# A helical minibinder against a DUF7344 protein from Halovivax

The starting design is a 79-residue minibinder set against a DUF7344 domain-containing protein from Halovivax. All structures and binding outcomes here are computer predictions, not measurements.

Target sequence: MGNGTSVDQVMEALQNGHRRRVLTAIQEDAPLSVADATRSVAGDSDCGEGRAASVRVMLHHAHLPKLEAMDYICWDREDGTISEGPAWNEIAPFVQQGDGIASEPPVDLLGE

Starting binder: SESIPERILRLYRKYNSGPEDNLPDEKLMELLYDFYKFYKENGGSKDWLISFAIEDMDYSRKKAKRMAEIIAKIAKELN

Here is the predicted structure of the unmutated complex.
């Protein structure tokens, strides 16, 4: 059977918040190290070493391989760097959509 | 003789009653060793490992429970 549509693949990639954070980090500052991606996903250094270790494990074994298989990223294991993949342009517009939600004005229409 | 990651892979295959992972032995060994270390570092909690596998690694609940049970058995045997 053929692949799913590109929209279906985009939606699958964005389904997990960790993958969204990785893609955002690439959009902002590619190429980046796995350590940089780990920090972006884990958040502040306040999370402690336990959280950073768990994020590294999930990125290494699950999310980076999945995004690479979808061609959204390139992962050079020798350099340890992550960059935009051949299909980046298909997913990039959807990575930016989070900002649009915050731009809506406060709703105060009840008095009208 | 047999390294810890090699022993973990052998025990995993001994105890695994579900579908086999479609990974080369080296990659499966790395994954299992990371799960084992992670399990021990987080207090030996199956519930914690199950939650991590489901929420962070996109495992199904069935796969997460199976993996956590196997890792707990391995940790007991190697301890």
């Amino acid at each position: 059977m053929g692949n799913g549509t590109s929209v279906d693949q985009v939606m699958e990639a964005l389904q997990n918040g960790h993958r969204r954070r990785v893609l955002t980090a690439i959009q902002e500052d590619a190429p980046l190290s796995v350590a940089d991606a780990t920090r972006s996903v884990a958040g502040d250094s306040d999370c402690g070493e336990g959280r950073a270790a768990s994020v590294r494990v999930m990125l290494h074994h699950a999310h980076l391989p999945k995004l690479e298989a979808m061609d959204y990223i390139c992962w050079d294991r020798e350099d340890g760097t992550i960059s935009e993949g051949p299909a980046w342009n298909e997913i990039a517009p959807f990575v930016q959509q989070g900002d649009g939600i915050a731009s809506e004005p406060p709703v105060d229409l009840l008095g009208e | 003789s047999e390294s810890i990651p090699e022993r973990i892979l052998r025990l995993y295959r001994k105890y695994n009653s579900g579908p086999e992972d479609n990974l080369p032995d080296e990659k499966l060994m790395e994954l299992l060793y990371d799960f084992y270390k992670f399990y021990k570092e987080n207090g030996g909690s199956k519930d914690w490992l199950i939650s991590f596998a489901i929420e962070d690694m996109d495992y199904s609940r069935k796969k997460a429970k199976r993996m956590a049970e196997i890792i707990a058995k391995i940790a007991k045997e190697l301890n």

The binder meets the target with its second and third helices and the loop that follows. On helix 2, L31 rests against target H61, D34 hydrogen-bonds to that histidine and touches target V57, and F38 lies on target S54. Binder K27 sits near the like-charged target R77.

On helix 3, F52 covers target S54, V57 and M58, while M57 leans on target M58 and A62. Binder D56 hydrogen-bonds to target H18, forms a salt bridge with target R51, touches target M58 and makes a backbone hydrogen bond to target H63. In the loop, binder D58 hydrogen-bonds to target N16 and pairs with target R19.

Each variant changes the binder and is compared with the best design so far, initially this one.

## 1. Positions 30, 31 and 38

With E30→R, L31→S and F38→M, predicted binding is about unchanged from the starting design, which stays in place. R30 has no lasting contact, and the small S31 only grazes target H61. However, M38 reaches target V57 as well as S54, binder F35 meets target V57 and H61, and binder D34 pairs with target R56. These gains may offset the losses, which include binder F52's contact with target V57.

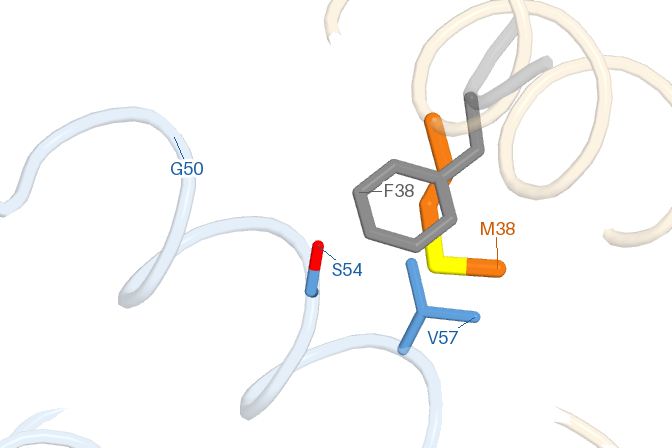
F38→M beside target G50, S54 and V57, with the old side chain gray, the new one orange and target residues blue. In every panel, a dashed line is a polar contact in that particular model; the text counts only contacts that most of the models share.

## 2. Positions 34 and 38

Relative to the starting design, the variant with D34→R and F38→M is predicted to bind worse. R34 lies against target S54 and V57 but lacks the hydrogen bond to H61, and M38 hardly reaches target S54. The pose shifts: binder E30 pairs with target R56, while binder F52 leaves target S54 and V57. Reversing the charge at 34 is a plausible cause, though it is not isolated.

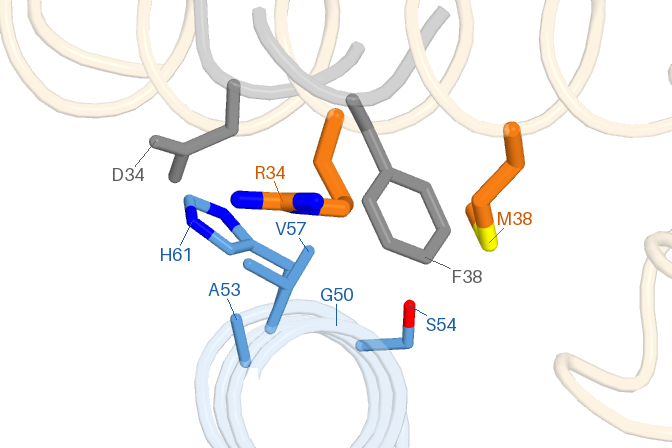
D34→R and F38→M near target A53, S54, V57 and H61.

## 3. Position 34

It seems from the prediction that D34→E is strongly unfavorable to binding. Glutamate keeps the charge and still touches target V57, but loses target H61, hydrogen bond included. Binder F52 also loses target V57. One extra methylene apparently misplaces the carboxylate, so charge alone does not suffice.

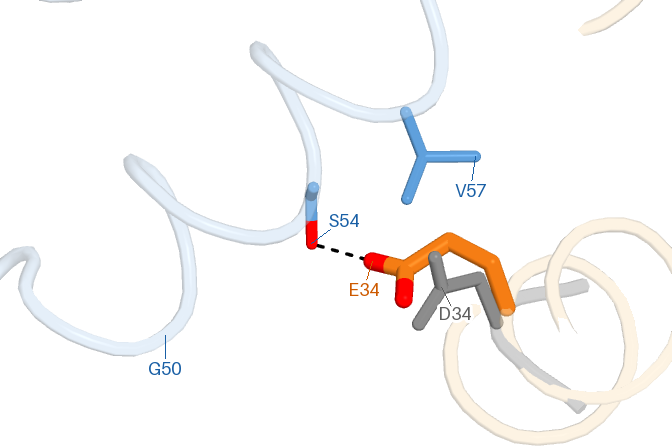
D34→E near target G50, S54 and V57, with the old binder laid onto the new pose.

## 4. Position 30

The binder is changed by E30→I, and what follows for predicted binding is impairment. E30 only brushes target H60 and H61, and I30 finds no stable partner. Such faint contacts do not explain the loss, although an exposed position may suit a polar side chain better.

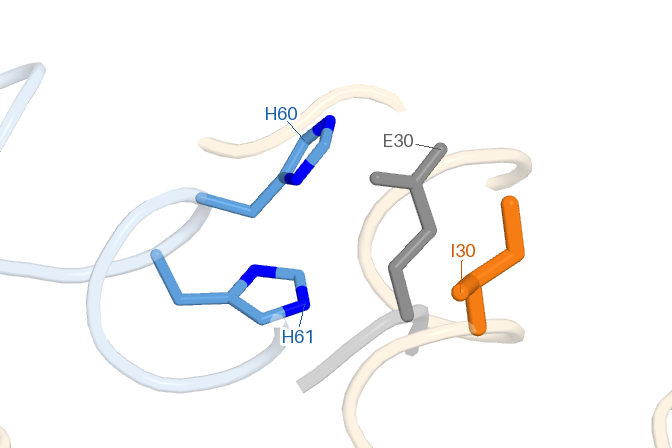
E30→I beside target H60 and H61.

## 5. Position 31

Modelled binding strength for the L31→H variant is far lower than for the starting design. Leucine offers target H61 a nonpolar surface, and with histidine the binder has no reliable placement. A rigid, polar ring may fit poorly against the target's own ring.

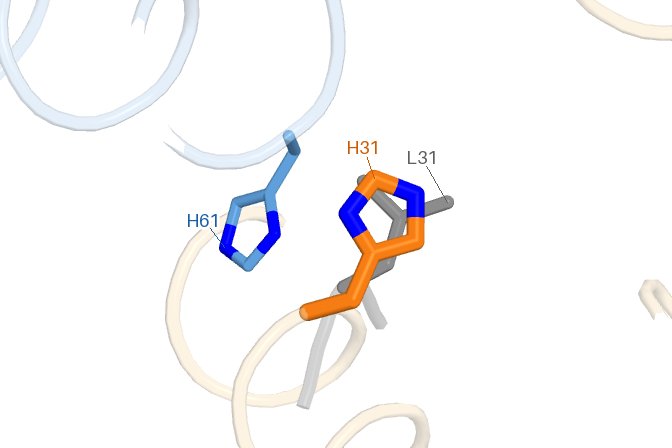
L31→H beside target H61.

## 6. Positions 31, 38 and 57

The variant with L31→R, F38→V and M57→F shows a large loss in computed affinity. No dependable binding mode emerges. The changes put a charge where leucine meets target H61, shrink the side chain over target S54, and stiffen the one against target M58 and A62. Their effects cannot be separated.

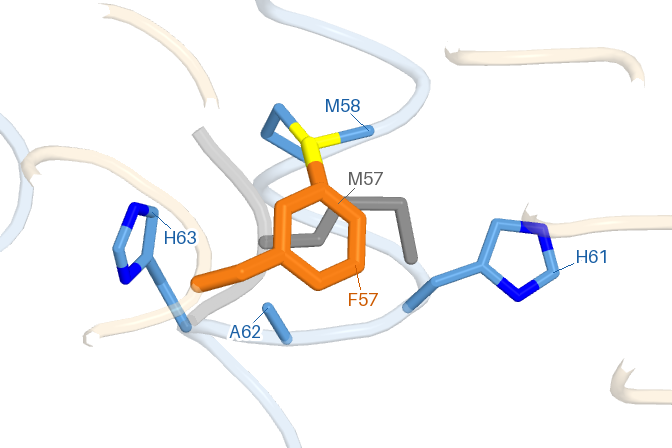
M57→F among target M58, H61, A62 and H63.

## 7. Position 31

For L31→N, the prediction is much weaker binding than the starting design's. Asparagine is close to leucine in shape but polar, and the complex becomes uncertain. This suggests that nonpolar contact with target H61 matters, although serine is tolerated alongside the other changes of variant 1.

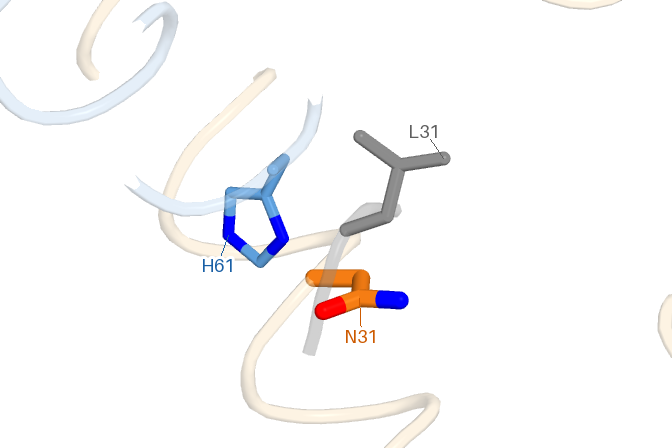
L31→N beside target H61.

## 8. Positions 30, 56 and 58

Relative to the starting design, the variant with E30→R, D56→I and D58→N is expected to bind far worse. Its position on the target is unresolved. The carboxylates that pair with target R51 and R19 are gone, and the binder becomes more positive opposite a basic surface, a likely source of the loss.

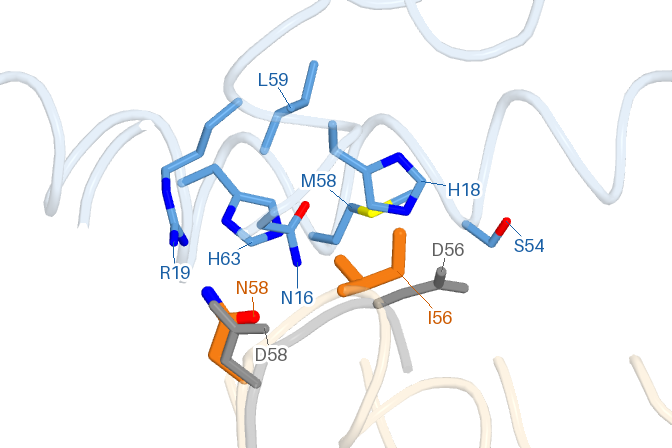
D56→I and D58→N near target N16, H18, R19 and H63, with the variant laid onto the earlier design's pose.

## 9. Positions 30 and 56

Together, E30→N and D56→S seem unfavorable to binding in the model. N30 remains marginal, just reaching target H61. S56 keeps the contact with target M58 and the backbone hydrogen bond to H63, but loses target H18 and R51. Serine is probably too short, as well as uncharged, to replace aspartate.

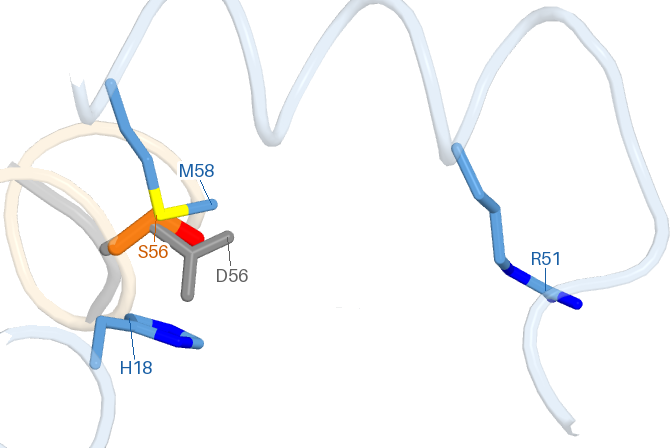
D56→S near target H18, R51 and M58.

## 10. Positions 30 and 58

The binder is changed by E30→S and D58→E, and predicted binding is enhanced. S30 skims target H60 and H61 as glutamate does. E58 keeps the links to target N16 and R19, adds a salt bridge to target K66 and lies against target H63. Its longer reach is the likelier explanation, though neither change is tested alone. Both are carried forward.

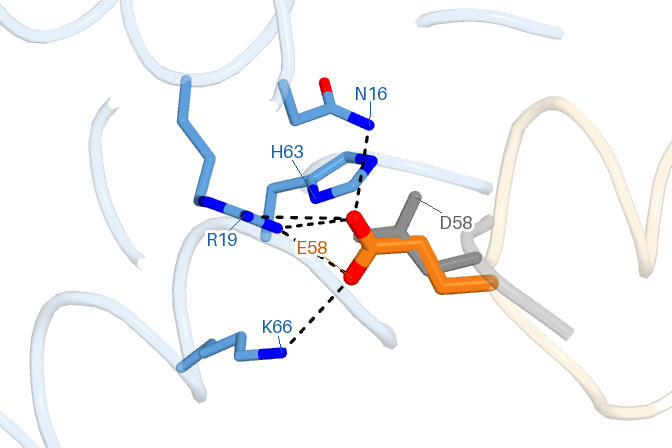
D58→E among target N16, R19, H63 and K66.

## 11. Positions 31, 52 and 56

Computed binding strength with L31→T, F52→S and D56→E is far below that of the best design so far, variant 10. The binder finds no convincing orientation. Serine cannot cover target S54, V57 and M58 as phenylalanine does, but the altered side chains facing target H61 and H18 may also contribute.

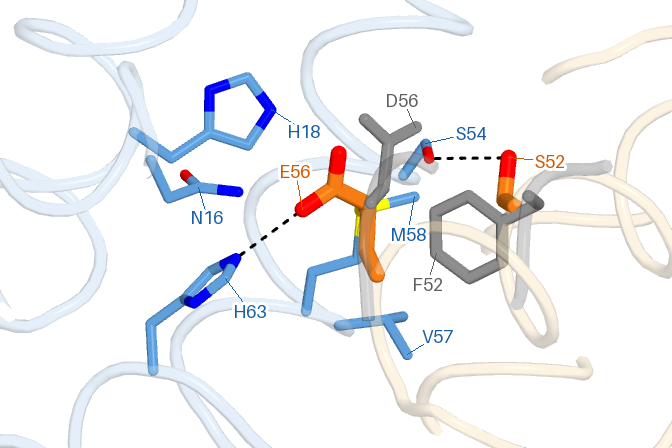
D56→E and F52→S near target H18, S54, V57 and M58.

## 12. Position 38

Variant F38→N shows a gain in predicted affinity and becomes the best design so far. Phenylalanine presses against target A53 and S54, whereas asparagine only brushes them. Reduced contact does not itself explain a gain; the aromatic ring may be too bulky for this spot.

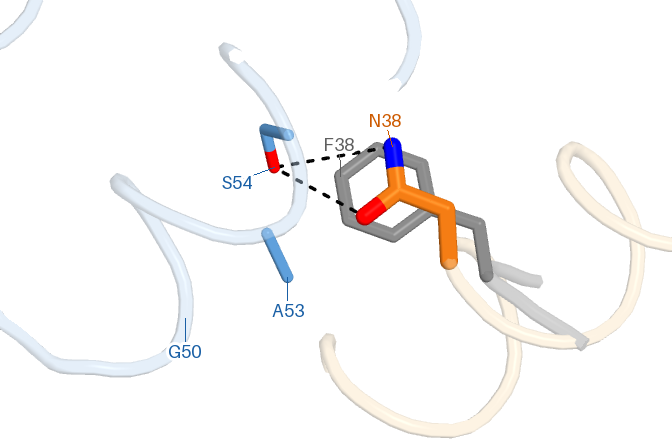
F38→N beside target G50, A53 and S54.

## 13. Positions 13, 38 and 65

With R13→K, N38→L and K65→E, predicted binding improves on variant 12, and all three changes are kept. Positions 13, in helix 1, and 65, in helix 4, make no persistent target contact before or after. L38 settles against target A53, S54 and V57, plausibly restoring nonpolar contact without a ring's bulk. The distant changes could still contribute, for example through overall charge.

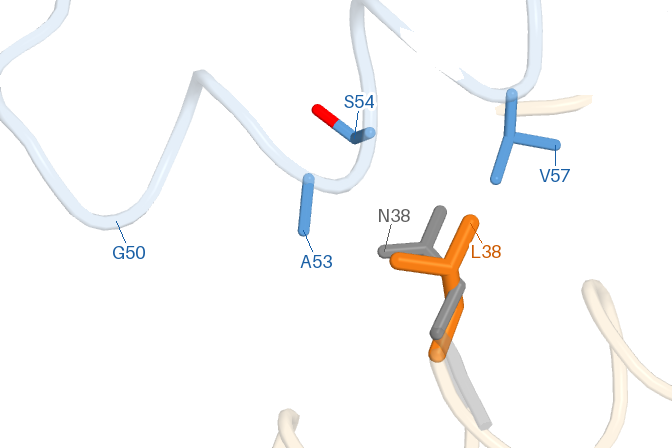
N38→L beside target A53, S54 and V57.

## 14. Positions 30, 31 and 48

Relative to the best design so far, now variant 13, the combination S30→L, L31→Q and W48→Q is predicted to bind far worse. L30 stays peripheral and Q31 still meets target H61, but Q48 loses the contact that tryptophan makes from helix 3 with target S54. Binder D56 also loses target R51, and binder E58 loses target H63. Removing the large ring may unsettle that helix.

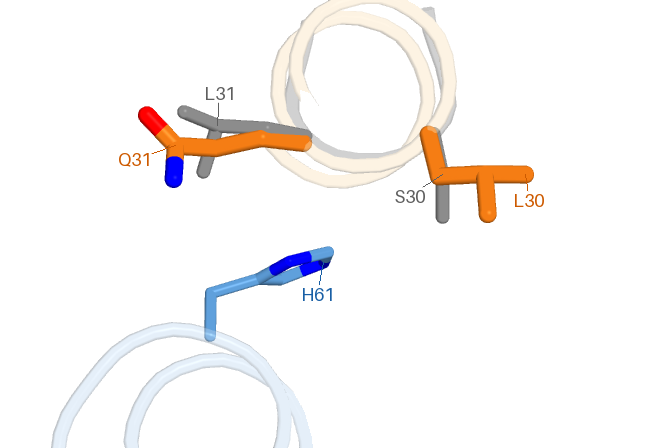
L31→Q and S30→L beside target H61.

## 15. Positions 31, 48 and 57

Placed in the best design so far, L31→I, W48→Y and M57→L seem unfavorable to modelled binding. I31 retains target H61, but Y48 scarcely reaches target S54. L57 touches only target M58, where methionine also reaches H61 and A62. Binder F35 gains target V57, apparently too little to compensate. Even conservative hydrophobic changes can sacrifice reach.

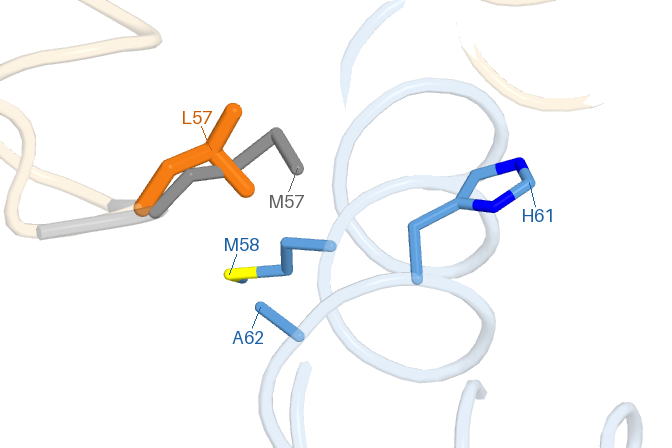
M57→L near target M58, H61 and A62.

## 16. Positions 56 and 58

The binder is changed by D56→M and E58→D, and the expected result is impaired binding. M56 touches target H18 and M58 and keeps the backbone bond to H63, but loses the hydrogen bond to H18 and the salt bridge to R51. D58 pairs only with target R19, giving up N16, H63 and K66. Binder W48 and F52 lose contacts too. Both substitutions thin the polar network, so either may be responsible.

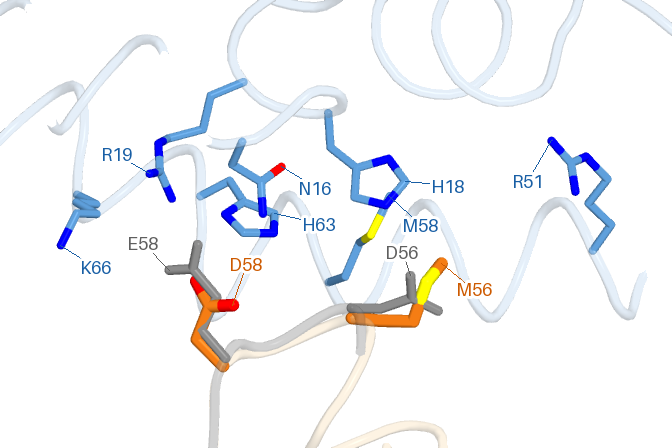
D56→M and E58→D near target N16, H18, R19, R51 and K66.

## 17. Positions 31 and 57

Predicted binding strength with L31→Q and M57→Q is far lower than for the best design so far. Q31 still lies against target H61, while Q57 keeps target M58 but loses H61 and A62. Binder E58 slips from target N16 and H63, although binder F35 gains target V57. Polar amides seem poor substitutes for the nonpolar pair flanking target H61.

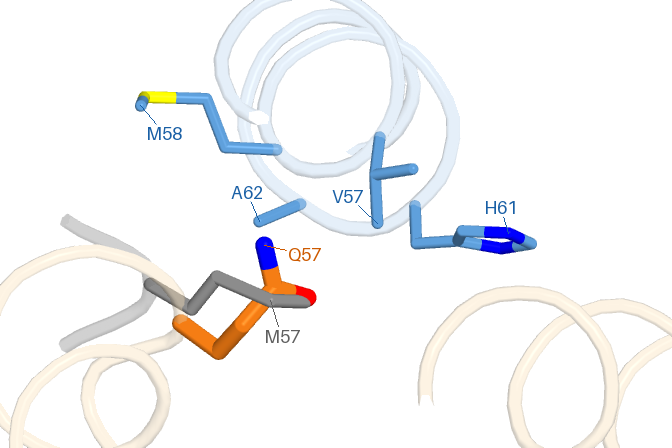
M57→Q near target V57, M58, H61 and A62.

## 18. Positions 34 and 57

The variant with D34→N and M57→S shows a large loss in modelled affinity, and its docking is uncertain. In the best design so far, D34 pairs with target R56 and hydrogen-bonds to H61. Asparagine cannot form that salt bridge, and serine lacks methionine's reach across target M58, H61 and A62. Either deficit could matter.

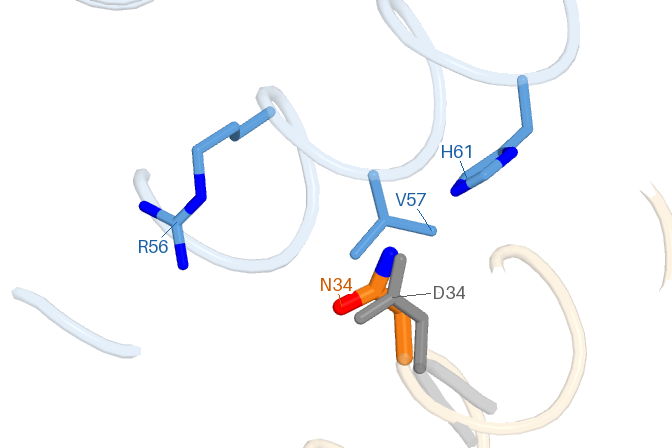
D34→N near target R56, V57 and H61.

## 19. Positions 38, 52 and 58

With L38→S, F52→T and E58→Q, predicted binding is greatly weakened relative to the best design so far. No trustworthy complex results. The changes strip nonpolar cover from target A53, S54, V57 and M58 and remove the charge facing target R19 and K66, so no single cause can be assigned.

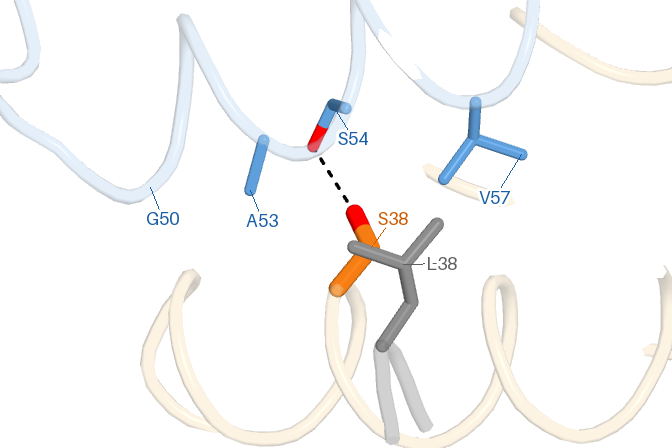
L38→S beside target A53, S54 and V57.

## The final design and what the target wants

Variant 13 is the best overall, with a confidently modelled interface and far better predicted binding than the start. It carries R13→K, E30→S, F38→L, D58→E and K65→E.

Final binder: SESIPERILRLYKKYNSGPEDNLPDEKLMSLLYDFYKLYKENGGSKDWLISFAIEDMEYSRKKAERMAEIIAKIAKELN

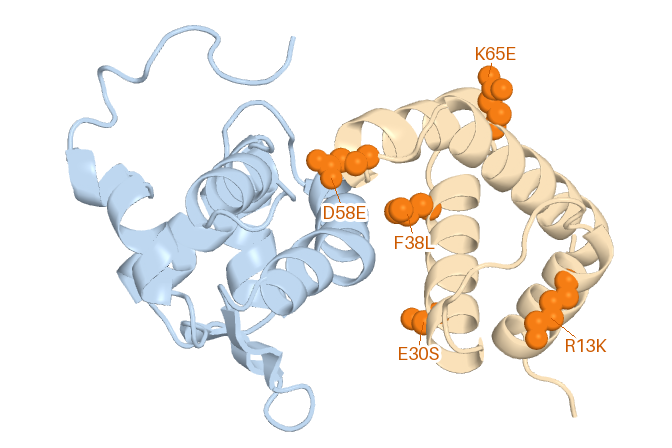
The whole final complex, with the target pale blue, the binder pale orange and side chains that differ from the start as orange spheres.

The predictions favor nonpolar cover along the target helix from A53 to A62. Binder L31 meets target H61, L38 spans target A53, S54 and V57, and the flexible M57 reaches target M58, H61 and A62. Binder W48 rests on target S54, and F52 on target S54, V57 and M58. Support for W48, F52 and M57 comes only from combined changes. At binder position 38, a moderate size appears preferable to phenylalanine.

Around this patch, the predictions favor carboxylates of the right length: aspartate at binder position 34 for target R56 and H61, aspartate at 56 for target H18 and R51, and glutamate at 58 for target N16, R19 and K66.

They argue against neutralizing these acids, lengthening binder D34, placing histidine or asparagine at 31 or isoleucine at 30, and shrinking the aromatic side chains of helix 3. Binder K27 and K37 remain near the like-charged target R77 and R56, respectively, and whether changing them would help is untested.